# Fitting a minibinder to a PRC-barrel surface

The surface this binder covers pairs an aromatic patch, built from tryptophan, phenylalanine and tyrosine, with a loop whose backbone is open to hydrogen bonding. An aspartate sits beside the patch. The target is a PRC-barrel domain containing protein from Solirubrobacterales, and the binder has 71 residues arranged in three helices.

Target sequence: MSTPPAAASPIVAESIIDWKGQDVVDAADEKLGKLAEVLYDVETDVPAFIAVKSGVIGKHLTLVPLAGASVAPGHVRVAWSKADVKDAPSYDTDAELTLEDEAEAFRFYGLAHTPAGQGARRLARR

Starting binder: MSEEEAERLLAMARRRLEHIEDLEAARIFYEHARQQLREAEKSGDPIYIRAYRLIYEADRELYERRLREAQ

Backbone model:
């Protein structure tokens, strides 16, 4: 029944950028979309979220946490299911991620959120 | 917090816990769950508190198991 995840490796912070444009799959290997952006925690400089683009004409990026994620040739696997991500916060491809979008994403996934100093966003692109 | 939101978070946590094998990932989720339980206790909302108590206990158990396995 089970297929061991023998080829997958835990995410190494410095390597996730090399997966931009590649598939993002859920824990059951269902495709969520393509890796569009990596969002880093400004306090630790560690990748914390990714923005996933679904569909060829899609204009929305869906935020998915990297906690528990792994990488393998051709894809990033996240710890969340496609069903979970379906209702997750998204934002327009052309827009900047707002503090409200960030806060909503942390709340949606049940993750503790501490904004950066003076209420600034905790997450940044690289 | 509504009962529906609590059920969603619990279901999501259960699915996530089935796939966490890495000790560092388990630690991260345990720390998040602990902090969320503290916030729930401050709120006084019994639905919020119960949801995060259950999540916290599950994440704590997984983290402790992964620690034992790493030793």
């Amino acid at each position: 029944m089970s297929t061991p995840p023998a080829a997958a490796s835990p995410i190494v912070a410095e390597s996730i950028i090399d997966w931009k444009g590649q598939d993002v799959v859920d824990a059951a290997d269902e495709k969520l979309g393509k890796l569009a952006e990596v969002l880093y925690d400004v306090e630790t400089d560690v990748p914390a979220f990714i923005a996933v683009k679904s569909g060829v004409i899609g204009k929305h990026l869906t935020l998915v946490p990297l906690a528990g994620a792994s990488v393998a040739p051709g894809h990033v696997r996240v710890a969340w299911s496609k069903a979970d991500v379906k209702d997750a916060p998204s934002y327009d491809t052309d827009a900047e991620l707002t503090l409200e979008d960030e806060a909503e994403a942390f709340r949606f996934y049940g993750l503790a959120h501490t904004p950066a100093g003076q209420g600034a966003r905790r997450l940044a692109r690289r | 917090m509504s009962e529906e939101e609590a059920e969603r978070l619990l279901a999501m946590a259960r699915r996530r816990l089935e796939h966490i094998e890495d000790l560092e990932a388990a630690r991260i989720f345990y720390e998040h769950a602990r902090q969320q339980l503290r916030e729930a206790e401050k709120s006084g909302d019994p639905i919020y508190i119960r949801a995060y108590r259950l999540i916290y206990e599950a994440d704590r158990e997984l983290y402790e198991r992964r620690l034992r396995e790493a030793q």

All structures and binding effects here are computed rather than measured, so they may be mistaken. A script picks the mutations, and each variant is built on and compared with the baseline, meaning the best design so far. Residues belong to the binder unless marked as the target's.

## Helix 1 and the scaffold around it

The first variant combines R16->K, E21->R and D22->A. R16, on helix 1, rests against target W80, while the loop residues E21 and D22 have no lasting contact with the target. The variant ranks far worse and is dropped. It has no reliable predicted placement on the target. Lysine keeps the charge but lacks arginine's flat guanidinium group, which may suit a tryptophan ring, though losing the loop's acids could also matter.

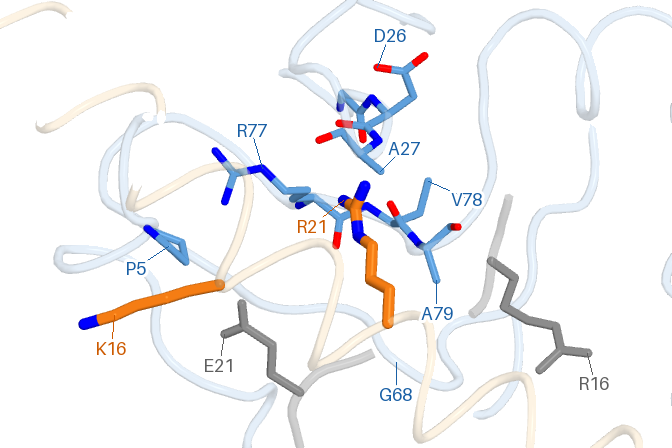
R16->K and E21->R overlaid on the baseline pose near target D26, A27 and A79, with old side chains gray, new ones orange and target residues blue. These views use one predicted model apiece and draw its polar contacts as dashes; the discussion ignores those that don't recur across predictions.

L54->H changes a helix 3 leucine that makes no persistent contact with the target. The result is a predicted gain, and H54 joins the baseline. The histidine also stays off the target, but contacts move elsewhere: H19 meets target A28, F29 meets target G68, and Q36 hydrogen-bonds to the backbone of target G110, while H32 loses its bond to target A112. The effect is presumably indirect, perhaps through how the helices sit together.

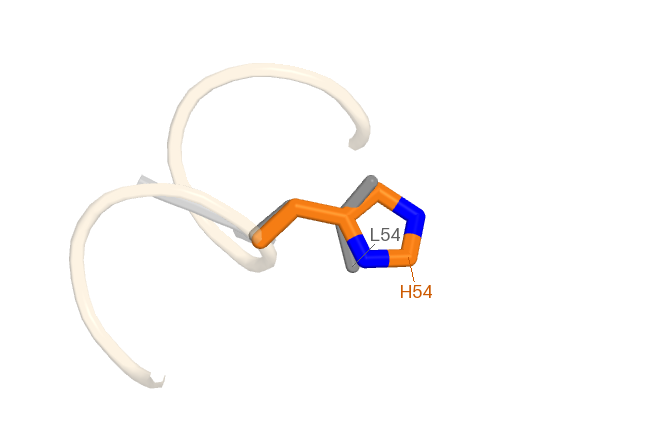
L54->H, with no target residue near enough to draw.

Next come M12->I, R15->A and F29->A. M12 nestles among target W80, D84, F108 and Y109, and R15 forms a salt bridge with target D84. F29, on helix 2, lies against target A67, G68, A79 and W80. This is a much poorer predicted binder, with no dependable docking arrangement. The alanines remove a charge and a large ring, and branched isoleucine may fit less easily than flexible methionine. Any of these could be responsible.

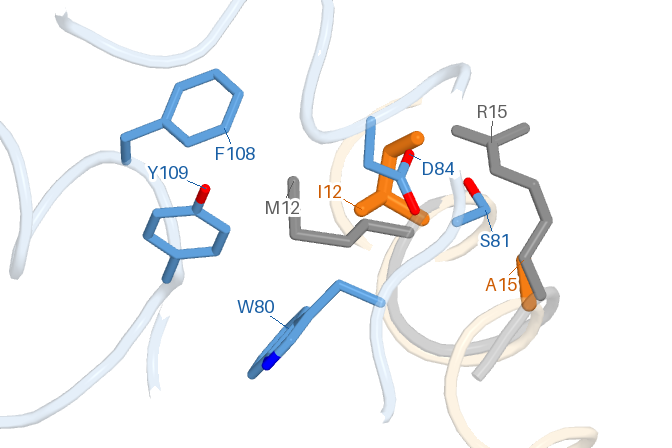
M12->I and R15->A overlaid on the baseline pose beside target W80, D84, F108 and Y109.

Another variant carries R16->D, E39->D and Y52->H. R16 contacts target W80, E39 grazes target A112, and Y52 on helix 3 touches target G110 and hydrogen-bonds to its backbone. By the score, the combination is far inferior. Its position on the target is uncertain. An aspartate at 16 may be unwelcome near the acidic target D84, but that cannot be separated from the other mutations.

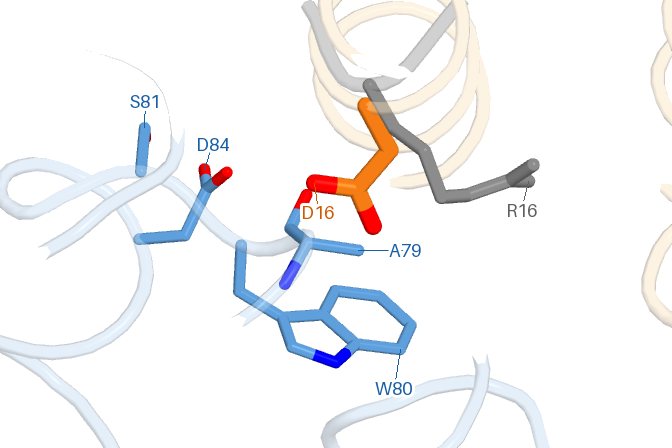
R16->D overlaid on the baseline pose near target A79, W80, S81 and D84.

## Around target F108 and the adjoining loop

R8->T replaces a helix 1 arginine that lies against target F108 and hydrogen-bonds to its backbone. The predicted loss is large. T8 makes no stable contact, and Q36 loses its bond to target G110 and its packing against target A112. New contacts, including a salt bridge from E5 to target R107, do not compensate. Threonine is probably too short to do the arginine's job.

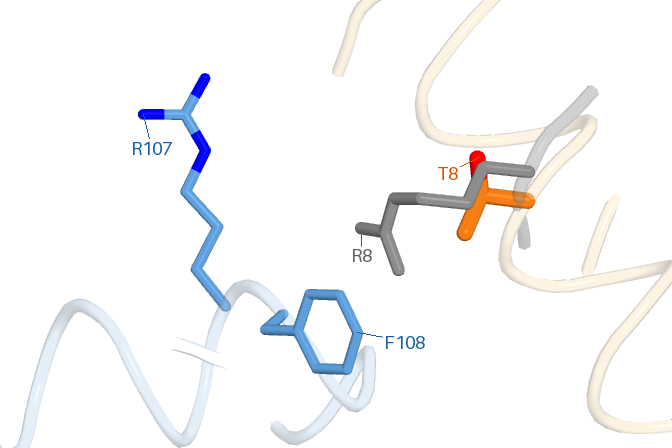
R8->T beside target R107 and F108.

L9->F, R15->N and Y52->I arrive together. L9 skims target residues R107 through G110, R15 pairs with target D84, and Y52 bonds to target G110. The set is predicted to be very harmful, and no trustworthy complex emerges. Asparagine cannot keep the salt bridge, isoleucine lacks tyrosine's hydroxyl, and phenylalanine may crowd the interface, so the cause remains open.

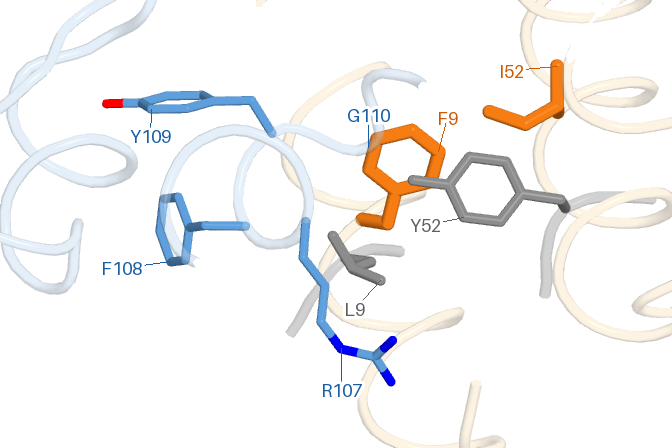
L9->F and Y52->I with target R107, F108, Y109 and G110.

Q36->N shortens a helix 2 side chain that hydrogen-bonds to the backbone of target G110 and A112 and leans on target L111 and A112. The variant ranks better and becomes the baseline. N36 keeps the bond to target G110 and the packing against target A112. Meanwhile H32 regains its bond to target A112, and Y52 loses its bond to target G110. The shorter amide may let helix 2 settle more comfortably along the loop.

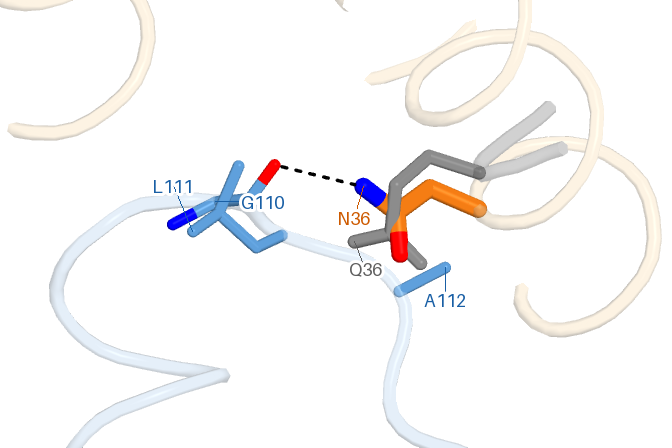
Q36->N next to target G110, L111 and A112.

N36->R then swaps that amide, bonded to target G110 and touching target A112, for a long, charged side chain. It is inferior by the score, so N36 stays. The arginine lies along target G110, L111 and A112 without a backbone hydrogen bond. H32 and Q35 reach target P4 and T3 respectively, while R16 leaves target W80. In this setting, the added packing seems not to repay the lost interactions.

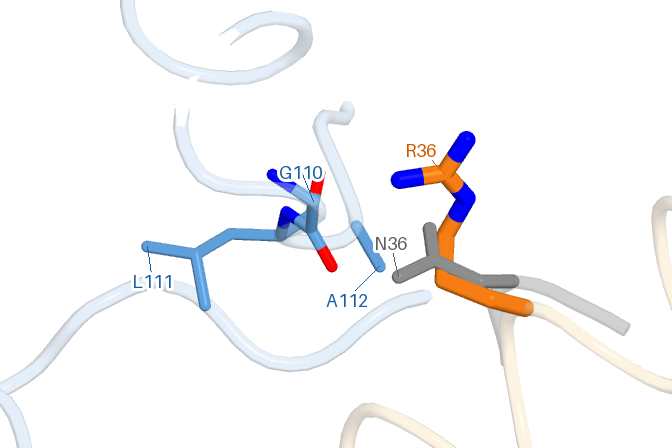
N36->R next to target G110, L111 and A112.

## The arginines facing the aromatic patch

R8->D puts an acid in place of the arginine that contacts target F108 and bonds to its backbone. The variant ranks far worse, with no convincing bound arrangement. Aspartate is short and cannot donate a side-chain hydrogen bond to a backbone carbonyl. Together with the threonine result, this suggests that position 8 needs a donor with a long reach.

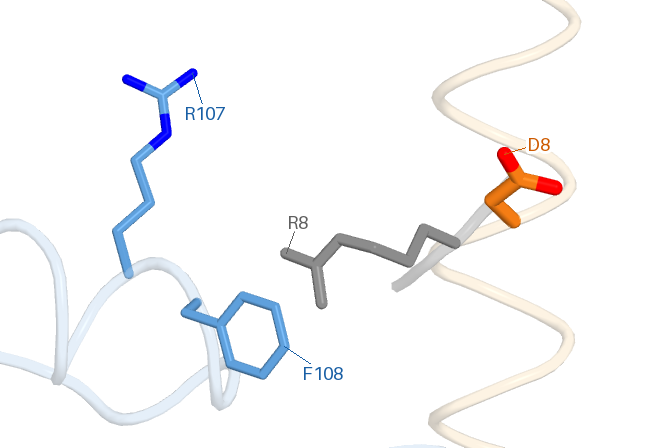
R8->D overlaid on the baseline pose beside target R107 and F108.

R16->F offers an aromatic ring where arginine rests on target W80. A large predicted loss follows, and the binder's placement becomes unreliable. Because the mutation comes alone, it shows that this position matters to the prediction. A flat group is apparently insufficient. Arginine's mix of length, charge and flatness may be what fits, which agrees with the earlier variants containing lysine and aspartate.

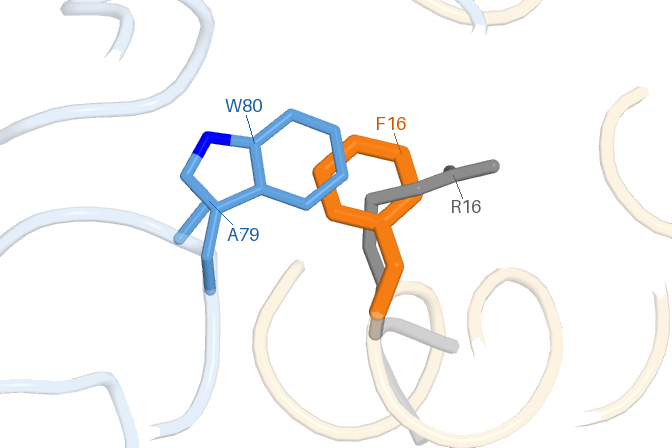
R16->F overlaid on the baseline pose beside target A79 and W80.

## Helix 2 and the target's loops

The next variant combines Q35->E, N36->R and Y52->F. Q35 and N36 both touch target A112, N36 bonds to target G110, and Y52 now only brushes that glycine. It is a better predicted binder, and all three mutations enter the baseline.

R36 hydrogen-bonds to the backbone of target R107 and L111 while lying along target G110, L111 and A112. E35 still touches target A112, and F52 sits against target G110. H32 gains contact with target T3 and a bond to the backbone of target P4, although F29 leaves target G68 and A79. Since arginine alone ranks worse at 36, its surroundings evidently matter. E35 might steer it through charge attraction, or removing the hydroxyl at 52 might make room, but no variant separates these ideas.

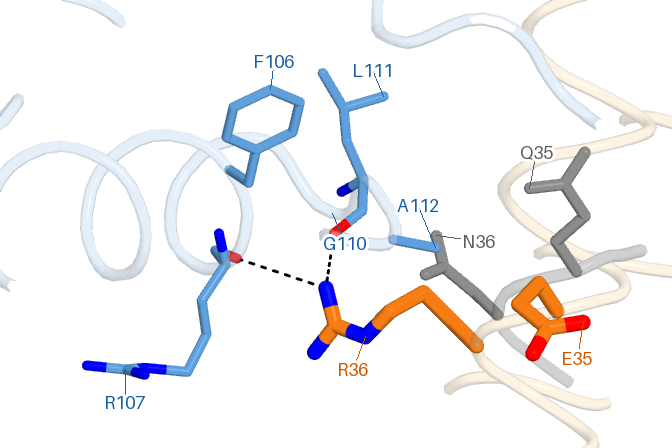
N36->R and Q35->E with target R107, G110, L111 and A112.

H32->W enlarges a histidine that touches target T3, L111 and A112 and hydrogen-bonds to the backbone of target P4, A6 and A112. The mutation is predicted to be harmful and is not kept. The binder shifts, with W32 lying against target A67 and W80 instead. M12 loses target Y109, F29 loses target L111, and E35 loses target A112. Tryptophan is probably too bulky for the polar niche that histidine occupies.

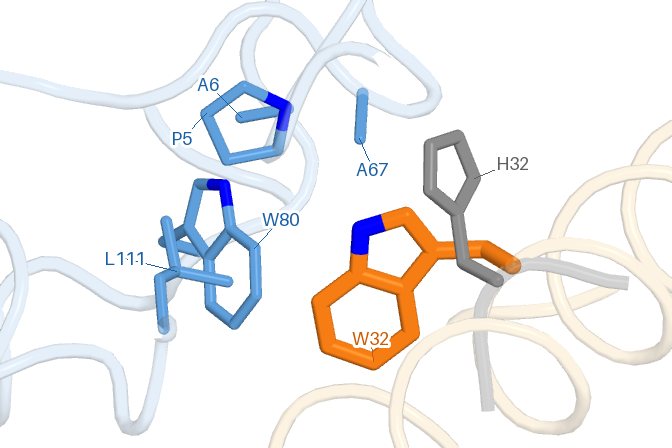
H32->W, with the old binder laid onto the new pose, near target P5, A6, A67, W80 and L111.

## The rim and center of the interface

L9->W, R15->L and E35->K span helices 1 and 2. L9 lightly touches target R107, F108 and G110, and E35 contacts target A112. R15 now hydrogen-bonds to target S81 as well as pairing with target D84. This variant is far inferior by the score and has no well-defined placement. Leucine can make neither of R15's polar interactions, though the bulk at 9 or the charge reversal beside R36 could also contribute.

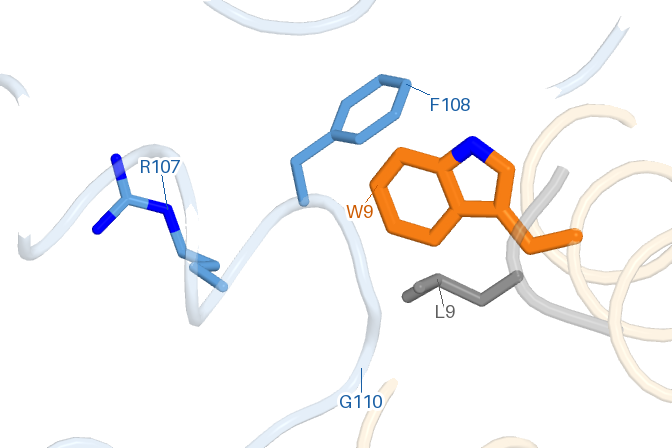
L9->W overlaid on the baseline pose near target R107, F108 and G110.

E39->V changes a helix 2 glutamate in only marginal contact with target A112. It ranks worse. V39 has no sustained contact, and H32 loses its hold on target T3 and P4, while H19, I28 and F29 pick up target A28, A67 and G68 respectively. Valine is less favorable in helices and removes a charge one turn from R36, either of which might unsettle this stretch.

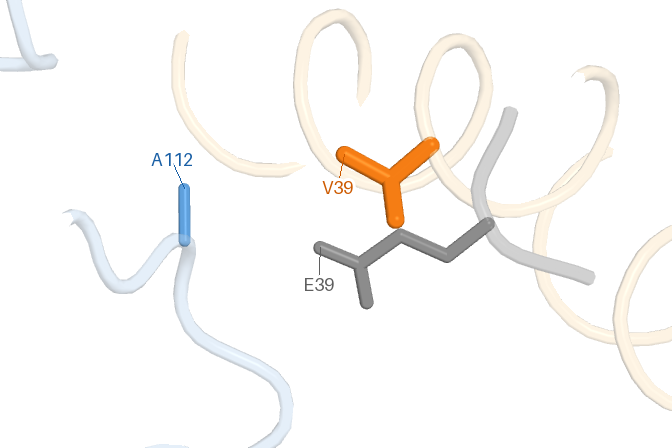
E39->V near target A112.

M12->F, R15->G and I28->R alter the methionine in the aromatic patch, the arginine bonded to target S81 and D84, and an isoleucine touching target A7. Together they make a much poorer predicted binder, whose position cannot be assigned with confidence. Phenylalanine may overfill the methionine's space, glycine removes the salt bridge and may loosen helix 1, and arginine brings charge to a nonpolar contact. Their separate effects are unknown.

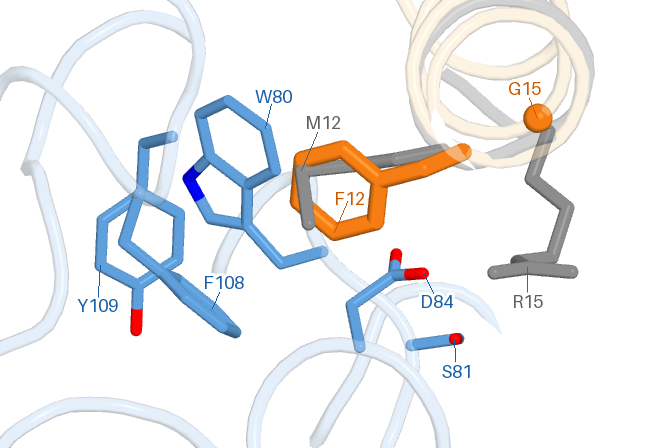
M12->F and R15->G overlaid on the baseline pose beside target W80, S81, D84, F108 and Y109.

I20->K places a charge in the loop after helix 1, where isoleucine just grazes target G68 and A79. The predicted loss is large, leaving no credible docked structure. Such faint contacts do not explain the result. The isoleucine may instead support the binder's own turn between helices.

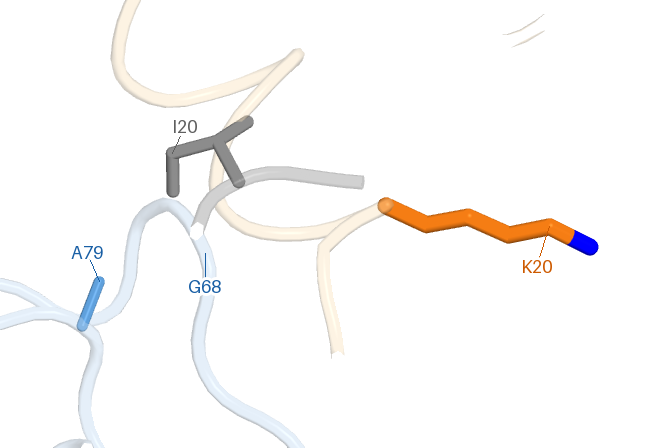
I20->K overlaid on the baseline pose near target G68 and A79.

## What this surface asks of a binder

The best design carries Q35->E, Q36->R (by way of asparagine), Y52->F and L54->H. It ranks far better than the start, and its interface is predicted with confidence.

Final binder: MSEEEAERLLAMARRRLEHIEDLEAARIFYEHARERLREAEKSGDPIYIRAFRHIYEADRELYERRLREAQ

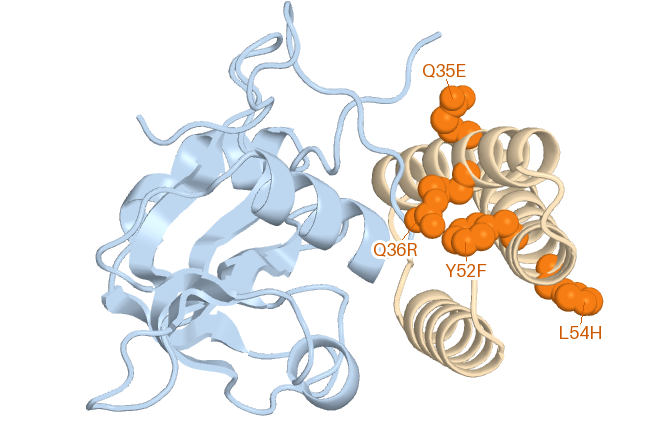
The whole final complex, with the target pale blue, the binder pale orange and side chains that differ from the start as orange spheres.

On helix 1, the predictions favor a long hydrogen-bond donor, R8, at target F108, a flexible nonpolar M12 among the target's aromatic rings, and a positive R15 beside target S81 and D84. On helix 2, the ring of F29 covers target A67, W80 and L111. The case for M12, R15 and F29 rests on contacts and combined mutations, since none is changed alone.

Along the target's loops, the predictions favor side chains that hydrogen-bond to backbone: a compact histidine at 32 and a donor at 36. Asparagine serves at 36, and arginine ranks better only in the variant that also has E35 and F52.

The predictions argue against short side chains at 8, phenylalanine at 16 and tryptophan at 32. They also favor keeping I20, E39 and H54 over the alternatives tried, so a position with little or no target contact should not be assumed free to change.